# Side-chain changes in a nanobody designed against a RelE/ParE family toxin

A binder at this site has to satisfy two kinds of chemistry at once: a helical surface that mixes charged, polar and hydrophobic side chains, and a neighboring strand whose backbone offers hydrogen bonds. The target is a type II toxin-antitoxin system RelE/ParE family toxin from Chitinophagaceae, and the binder is a 118-residue nanobody. All structures and binding effects here are computed, not measured, and may be mistaken.

Target sequence: MTYIIVYVTTAEKELSKLPENEFIKIQNAINSLSENPFPPGHIKLEGAKEKLYRIRKGNYRIIYSVQKNIITITILKIGHRKDVYRP

Starting nanobody: QVQLVESGGGLVRPGGSLRLSCAASGSTSGIMMMGWYRQAPGKQRELVARILSDGDAYYADSVKGRFTISRDNAKNAVYLQMNSLKPEDTAVYYCNALANLYILETYWGQGTQVTVSS

Predicted starting complex, target first:
Amino acid sequence: MTYIIVYVTTAEKELSKLPENEFIKIQNAINSLSENPFPPGHIKLEGAKEKLYRIRKGNYRIIYSVQKNIITITILKIGHRKDVYRP
Amino acid sequence: QVQLVESGGGLVRPGGSLRLSCAASGSTSGIMMMGWYRQAPGKQRELVARILSDGDAYYADSVKGRFTISRDNAKNAVYLQMNSLKPEDTAVYYCNALANLYILETYWGQGTQVTVSS
Repeated sequence: MTYIIVYVTTAEKELSKLPENEFIKIQNAINSLSENPFPPGHIKLEGAKEKLYRIRKGNYRIIYSVQKNIITITILKIGHRKDVYRP
Repeated sequence: QVQLVESGGGLVRPGGSLRLSCAASGSTSGIMMMGWYRQAPGKQRELVARILSDGDAYYADSVKGRFTISRDNAKNAVYLQMNSLKPEDTAVYYCNALANLYILETYWGQGTQVTVSS
């Protein structure tokens, strides 16, 4: 099953600011979620009203949601590991 | 699919100006951001500027204050105004678009040559 990937405005802006070599890696990692939204190393984040997940790629963390009923992944946040994340 | 066509390159003296244009066609409703990259002979391609659909723009440090990227959403076009050109700006300039149909994909134009020389 192939999921549609959408980006909220915050994630678009975070993506646009990535260094070029990181941009390509992050783009590829996110695109791979369309074939498998739960890759090795994903984590379910507890405490959110909706089900949220996190994956890592290098020094970056990607927070996303999965809505199986509409076969959609929403990218919510892309940030460097040194930044403080709040789910 | 997205097709990108650049124009506006040429030969200019140091201190001069050029304006590059890039028109997008095809499946343009999914374009999330557009930008300009450049590649000098023997060097890696590097980001020059990006612009989001809301008009927010980001620049490489080497061009800040000299280059301005702008966008016409109705025409699906992006522009690069290049002022105070230096010999170091000599490169092939490529238009780039990131389009999100079902996943995010990158599209490239064929490039336009900019040469800054005495």

Residues are numbered sequentially along each chain, not by an antibody scheme. Initially, the binder's CDR2 faces target K13 through E20, while CDR3 spans the strand at I5 and Y7 and the helix bearing F23, Q27 and N31. Each step changes the parent sequence, meaning the best design so far, and is compared with it.

## 1. Y102G + I103G

Swapped into the parent sequence, Y102G + I103G is predicted to impair binding severely. In the parent's CDR3, Y102 forms a backbone-to-backbone hydrogen bond with target I5, and I103 packs against target I5 and N31. The variant has no reliable pose. Two adjacent glycines remove bulk and may loosen the loop. The parent sequence stays.

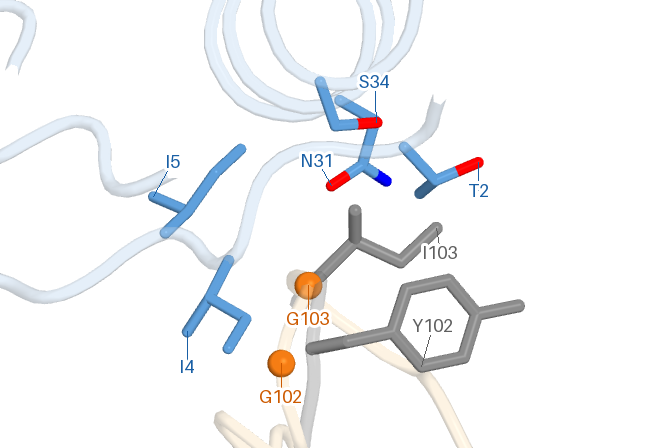
Y102G + I103G near target I4, I5, N31 and S34, with old side chains in gray, new ones in orange and target residues in blue. Dashes in these pictures mark polar contacts in a single prediction; the discussion ignores those that don't recur across predictions.

## 2. Y102G + T106N

With Y102G + T106N, the modelled association seems to improve. G102 keeps the backbone bond to target I5, which needs no side chain, and N106, also in CDR3, hydrogen-bonds to target Q27 as threonine did. Binder N100 stops packing on target Y7. These contacts do not explain the gain, but tolerance of G102 here points to I103G as the likelier liability in step 1. Both changes are carried forward.

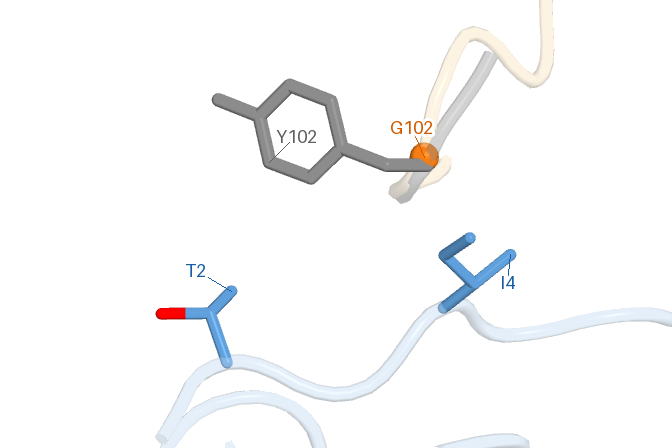
Y102G beside target T2 and I4.

## 3. L98P

Carrying L98P, the binder is expected to bind far less readily. CDR3 residue L98 rests against target F23, whereas the proline variant cannot be placed with confidence. Proline lacks a backbone NH and restricts backbone angles, so it may distort the base of the loop. The change is dropped.

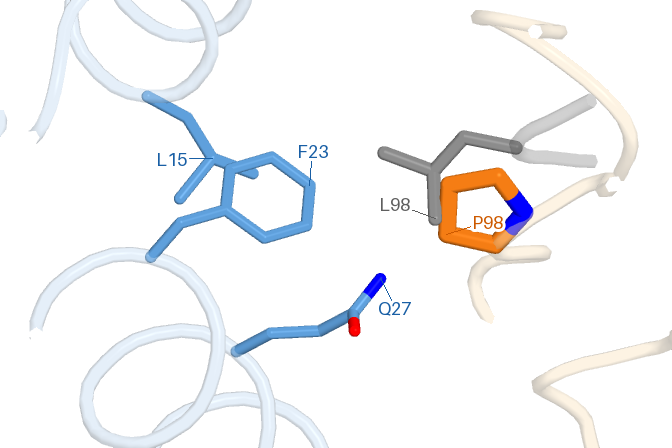
L98P with target L15, F23 and Q27.

## 4. L104M

If the binder takes on L104M, its predicted engagement is impaired. In CDR3, L104 packs on target Y7 while its backbone hydrogen-bonds to target Q27 and N31. Methionine adds packing on target L15 and Q27 but loses the bond to Q27. The extra reach of a flexible side chain apparently does not repay that loss, and leucine stays.

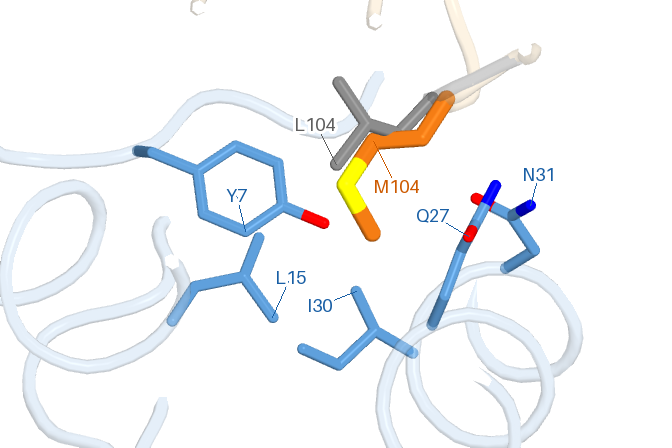
L104M among target Y7, L15, Q27, I30 and N31.

## 5. N106V

For N106V, computed binding worsens. Valine cannot reproduce the asparagine's hydrogen bond to target Q27 and leans on target F23 instead. Binder L104 gains packing on Q27, while binder R50 loses its contact with F23. Since threonine and asparagine both make the bond, position 106 seems to favor a polar group. N106 is retained.

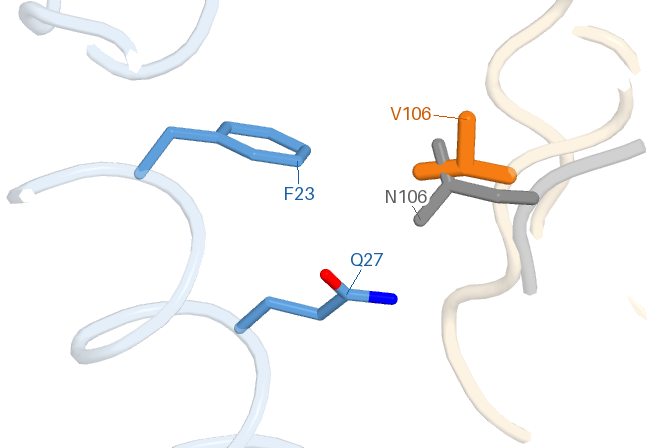
N106V beside target F23 and Q27.

## 6. L98V

The L98V change is predicted to give a better binder. Valine still packs on target F23, and binder L104 now also touches target Q27. The shorter, β-branched side chain may let CDR3 settle against the helix without proline's backbone constraints, although the contacts shift only a little. V98 joins the parent sequence.

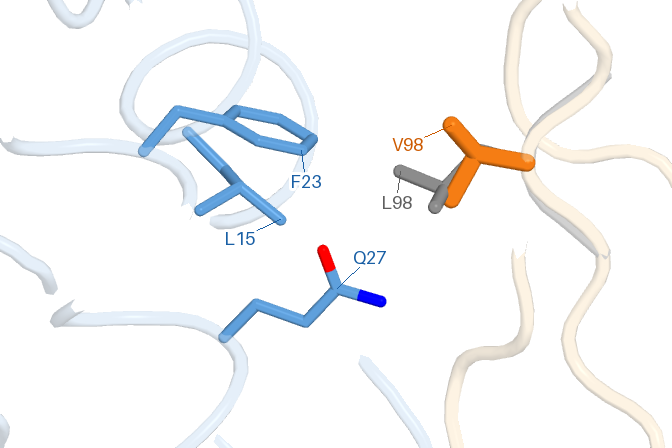
L98V with target L15, F23 and Q27.

## 7. I103L

Introduced into the parent sequence, I103L impairs predicted binding. Both isomers pack on target N31, and binder M33 gains a contact with target L15, but neighboring G102 loses its backbone bond to target I5. Isoleucine's branching close to the backbone may help hold this part of CDR3 against the strand. I103 stays.

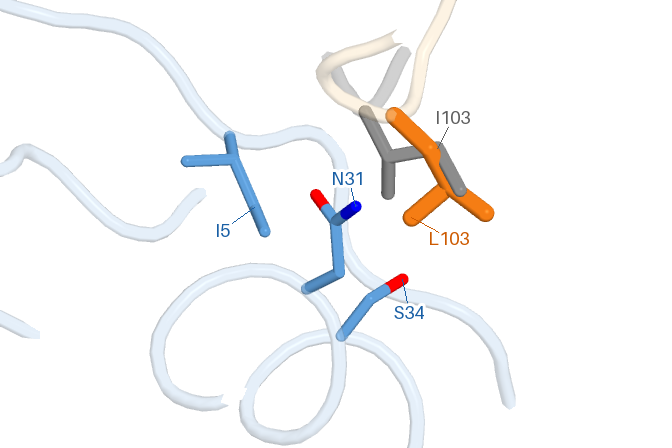
I103L near target I5, N31 and S34.

## 8. N100Y

With N100Y, the modelled association seems to deteriorate sharply. CDR3 residue N100 hydrogen-bonds to the backbone of target I5. Tyrosine gives up that bond, lies along target I5, V6 and Y7, and bonds to the Y7 backbone instead. Despite this broader contact, a small amide appears to suit the strand better than a ring. The change is discarded.

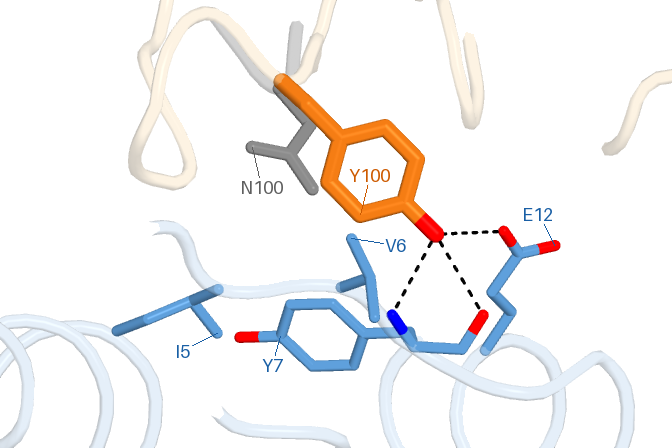
N100Y alongside target I5, V6, Y7 and E12.

## 9. R50D + L52E + L104E

Bearing R50D + L52E + L104E, the binder is predicted to bind much less readily. In the parent's CDR2, R50 forms a salt bridge with target E20, hydrogen-bonds to the backbone of S16 and L18, and packs on S16 and F23. Binder L52 covers target K13 and S16, and L104 contacts Y7, Q27 and N31.

The variant adopts a different pose: D50 pairs with target R81, E52 pairs with R54, R56 and R61, and E104 only grazes Y85 and P87. The three acids probably suit the original site poorly and favor this basic patch. None is kept.

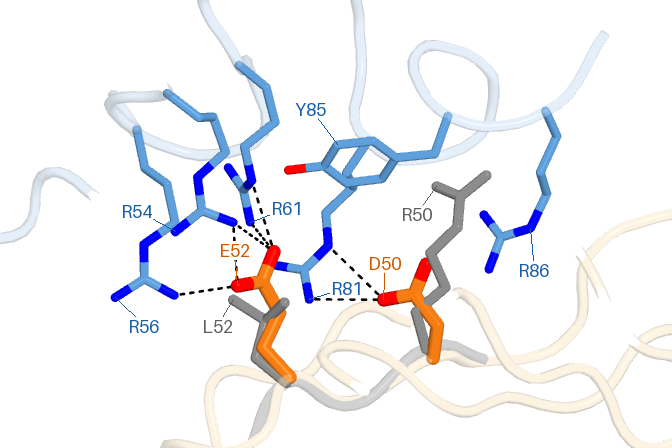
R50D + L52E near target R54, R56, R61, R81, Y85 and R86, with the old binder superimposed on the new pose.

## 10. Y58N

If the binder takes on Y58N, its engagement is expected to be enhanced. In the current parent, this CDR2 tyrosine only brushes target S16 and K17, whereas asparagine packs against K17. A compact polar side chain plausibly fits this polar end of the helix better than a large ring. N58 is carried forward.

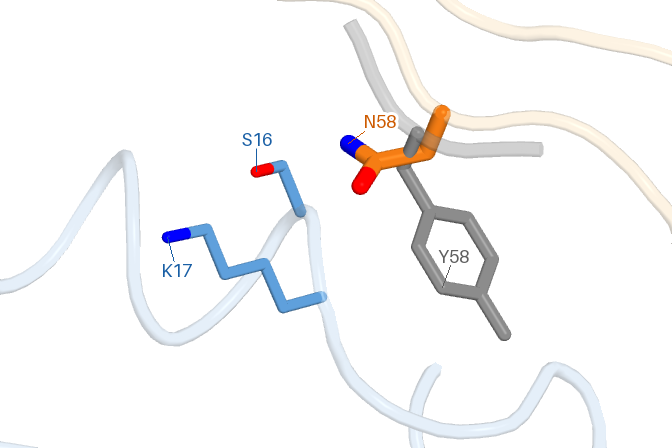
Y58N beside target S16 and K17.

## 11. G30A + L101F + E105I

In the case of G30A + L101F + E105I, computed binding improves. Position 30 in CDR1 and position 101 in CDR3 make no lasting target contact before or after, and position 105 in CDR3 just skims target Q27 either way. The contacts leave the gain unexplained, and no single change can be credited. All three enter the parent sequence.

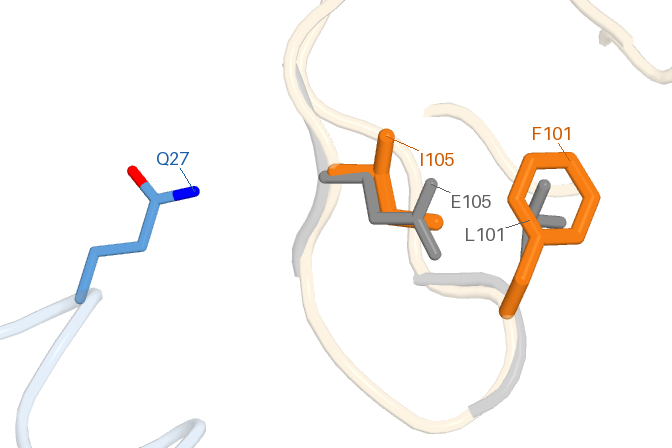
E105I and L101F, with target Q27.

## 12. M32F + G102P + I103G

The combination M32F + G102P + I103G is predicted to give a far worse binder. In CDR1, M32 packs on target Y7 and E12, while F32 trades Y7 for L15. P102, lacking a backbone NH, loses the bond to target I5, and G103 hardly reaches N31. Binder N100 leaves the I5 backbone for target Y7 and E12, and binder M33 loses target L15. Losing both bonds to I5 is a plausible cause, but the changes cannot be separated. None is adopted.

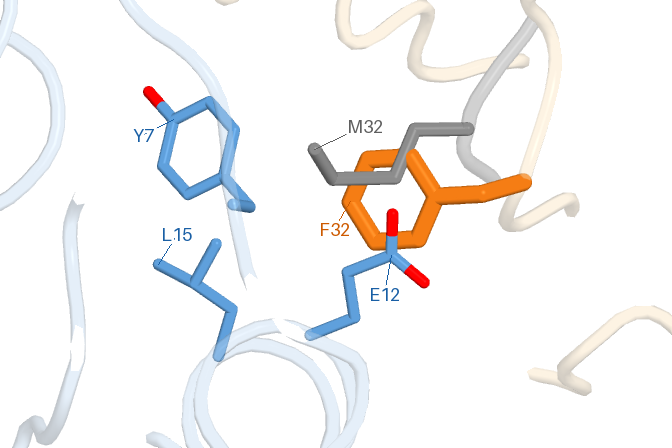
M32F among target Y7, E12 and L15.

## 13. R50H + L52G

Placed in the parent sequence, R50H + L52G greatly weakens predicted binding, and no dependable pose emerges. Histidine is shorter than arginine and mostly uncharged, making it an unlikely partner for target E20 and the S16 and L18 backbone together. Glycine has no side chain to cover target K13 and S16. Either loss could contribute, and the parent sequence stands.

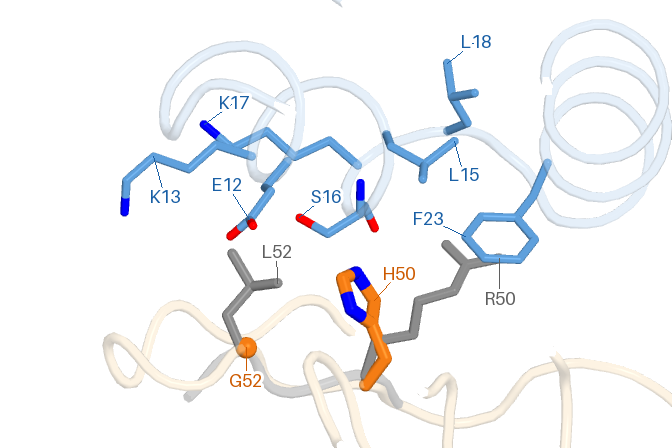
R50H + L52G near target K13, S16, L18 and F23, with the variant superimposed on the earlier design's pose.

## 14. M32E + R50Y + I103W

With M32E + R50Y + I103W, the modelled association seems to deteriorate severely, leaving no trustworthy pose. E32 would put an acid where methionine packs against target Y7 and the acidic E12. Y50 cannot form the salt bridge to target E20, and W103 may crowd target N31. Their individual effects are unresolved, and all three are dropped.

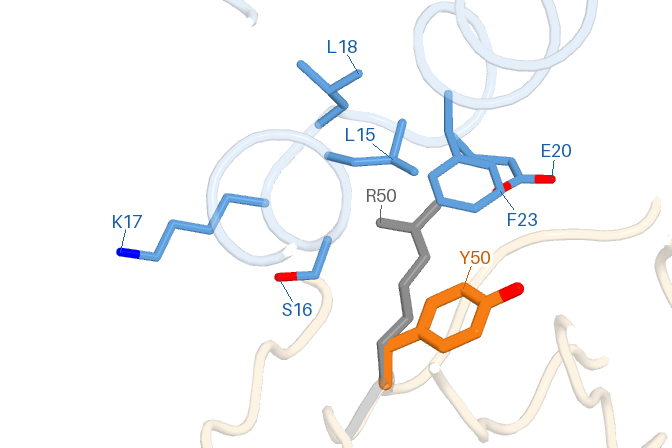
R50Y near target S16, L18, E20 and F23, with the variant superimposed on the earlier design's pose.

## 15. V98W

Carrying V98W, the binder is expected to bind about as before. Tryptophan extends valine's contact with target F23 to I24 and Q27. However, binder R50 loses its bond to the target L18 backbone, and binder L104 loses its Y7 packing and its backbone bond to Q27. Gains and losses appear to cancel, so V98 remains.

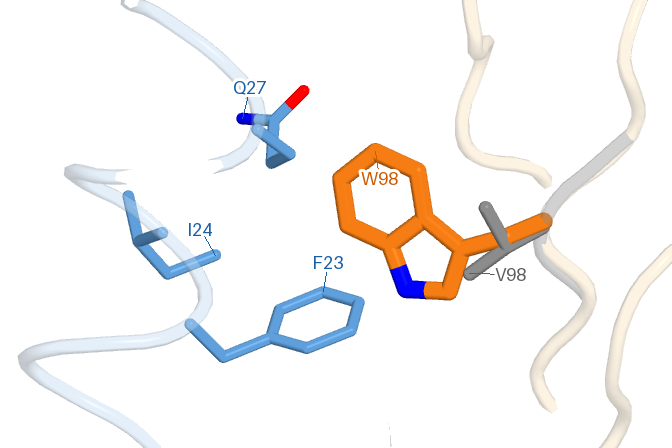
V98W against target F23, I24 and Q27.

## 16. I103N

If the binder takes on I103N, its predicted engagement is impaired. Asparagine packs on target N31 as isoleucine does, and the two amides form no hydrogen bond. The contacts alone do not account for the decline, although this result and I103L both fit a preference for isoleucine's β-branched shape. I103 is retained.

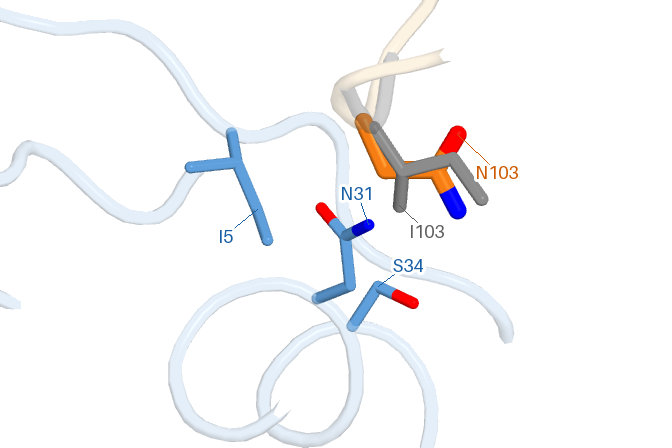
I103N near target I5, N31 and S34.

## 17. L52K

For L52K, computed binding worsens greatly, and the model finds no convincing pose. Leucine packs on target S16 and K13, the latter paired with binder D54. A lysine here would set a positive charge beside both target K13 and binder R50, probably adding repulsion while giving up hydrophobic packing. L52 stays.

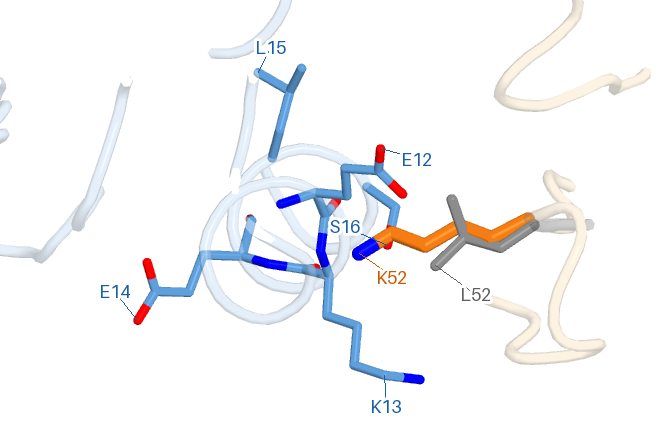
L52K near target E12, K13, L15 and S16, with the variant superimposed on the earlier design's pose.

## 18. R50W + G102Y

The pair R50W + G102Y is predicted to give a much poorer binder, with no reliable pose. Tryptophan cannot supply arginine's salt bridge to target E20 and is unlikely to match its bonds to the S16 and L18 backbone. Y102 made the backbone bond to target I5 in the starting design, so R50W is the likelier cause, though it is not isolated. Neither change is kept.

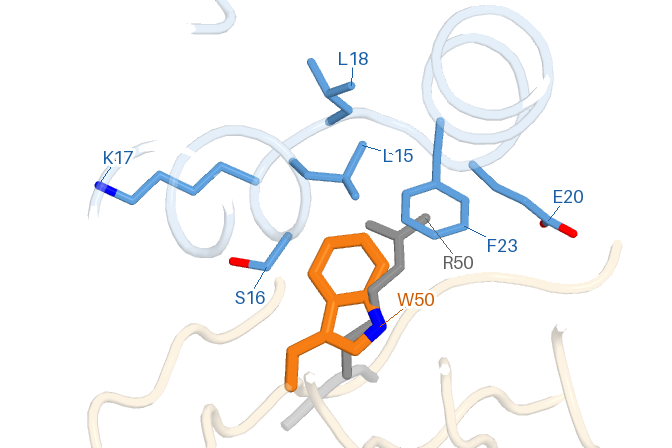
R50W among target L15, S16, K17, L18, E20 and F23.

## The resulting design

The best design is the one from step 11, which carries G30A + Y58N + L98V + L101F + Y102G + E105I + T106N. It is predicted to bind far better than the start, with a confidently modelled interface.

Final nanobody: QVQLVESGGGLVRPGGSLRLSCAASGSTSAIMMMGWYRQAPGKQRELVARILSDGDANYADSVKGRFTISRDNAKNAVYLQMNSLKPEDTAVYYCNAVANFGILINYWGQGTQVTVSS

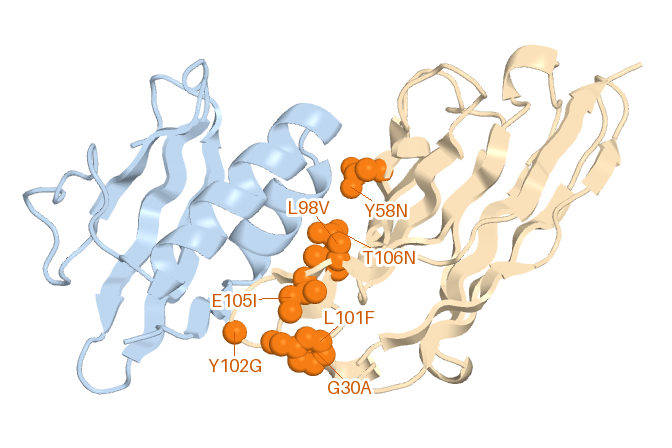
The final complex, with the target in pale blue, the binder in pale orange and side chains that differ from the start as orange spheres.

## What the target asks of a binder

Around target K13 through E20, the predictions favor arginine at binder position 50, reaching E20 and the S16 and L18 backbone. Every variant lacking it fares far worse, although each carries other changes too. Position 52 favors leucine over a positive charge, and position 58 a small amide, which in the final model hydrogen-bonds to target S16 and packs on K17. In support, binder D54 pairs with target K13, framework Y37 and L47 meet E20, and M32 and M33 cover Y7, E12, L15, S16 and F23.

In CDR3, the predictions favor N100 and an unhindered backbone at 102, both bonding to target I5. They also favor valine at 98 against target F23, isoleucine at 103 against N31, leucine at 104 with its backbone bonded to Q27 and N31, and a polar residue at 106 for Q27.

The predictions disfavor proline at 98, lysine at 52 and, on evidence from combined changes only, proline at 102, glycine at 103 and clustered acids at 50, 52 and 104. They also argue against trading hydrogen bonds for extra packing, which brings no gain at 98, 100, 104 or 106.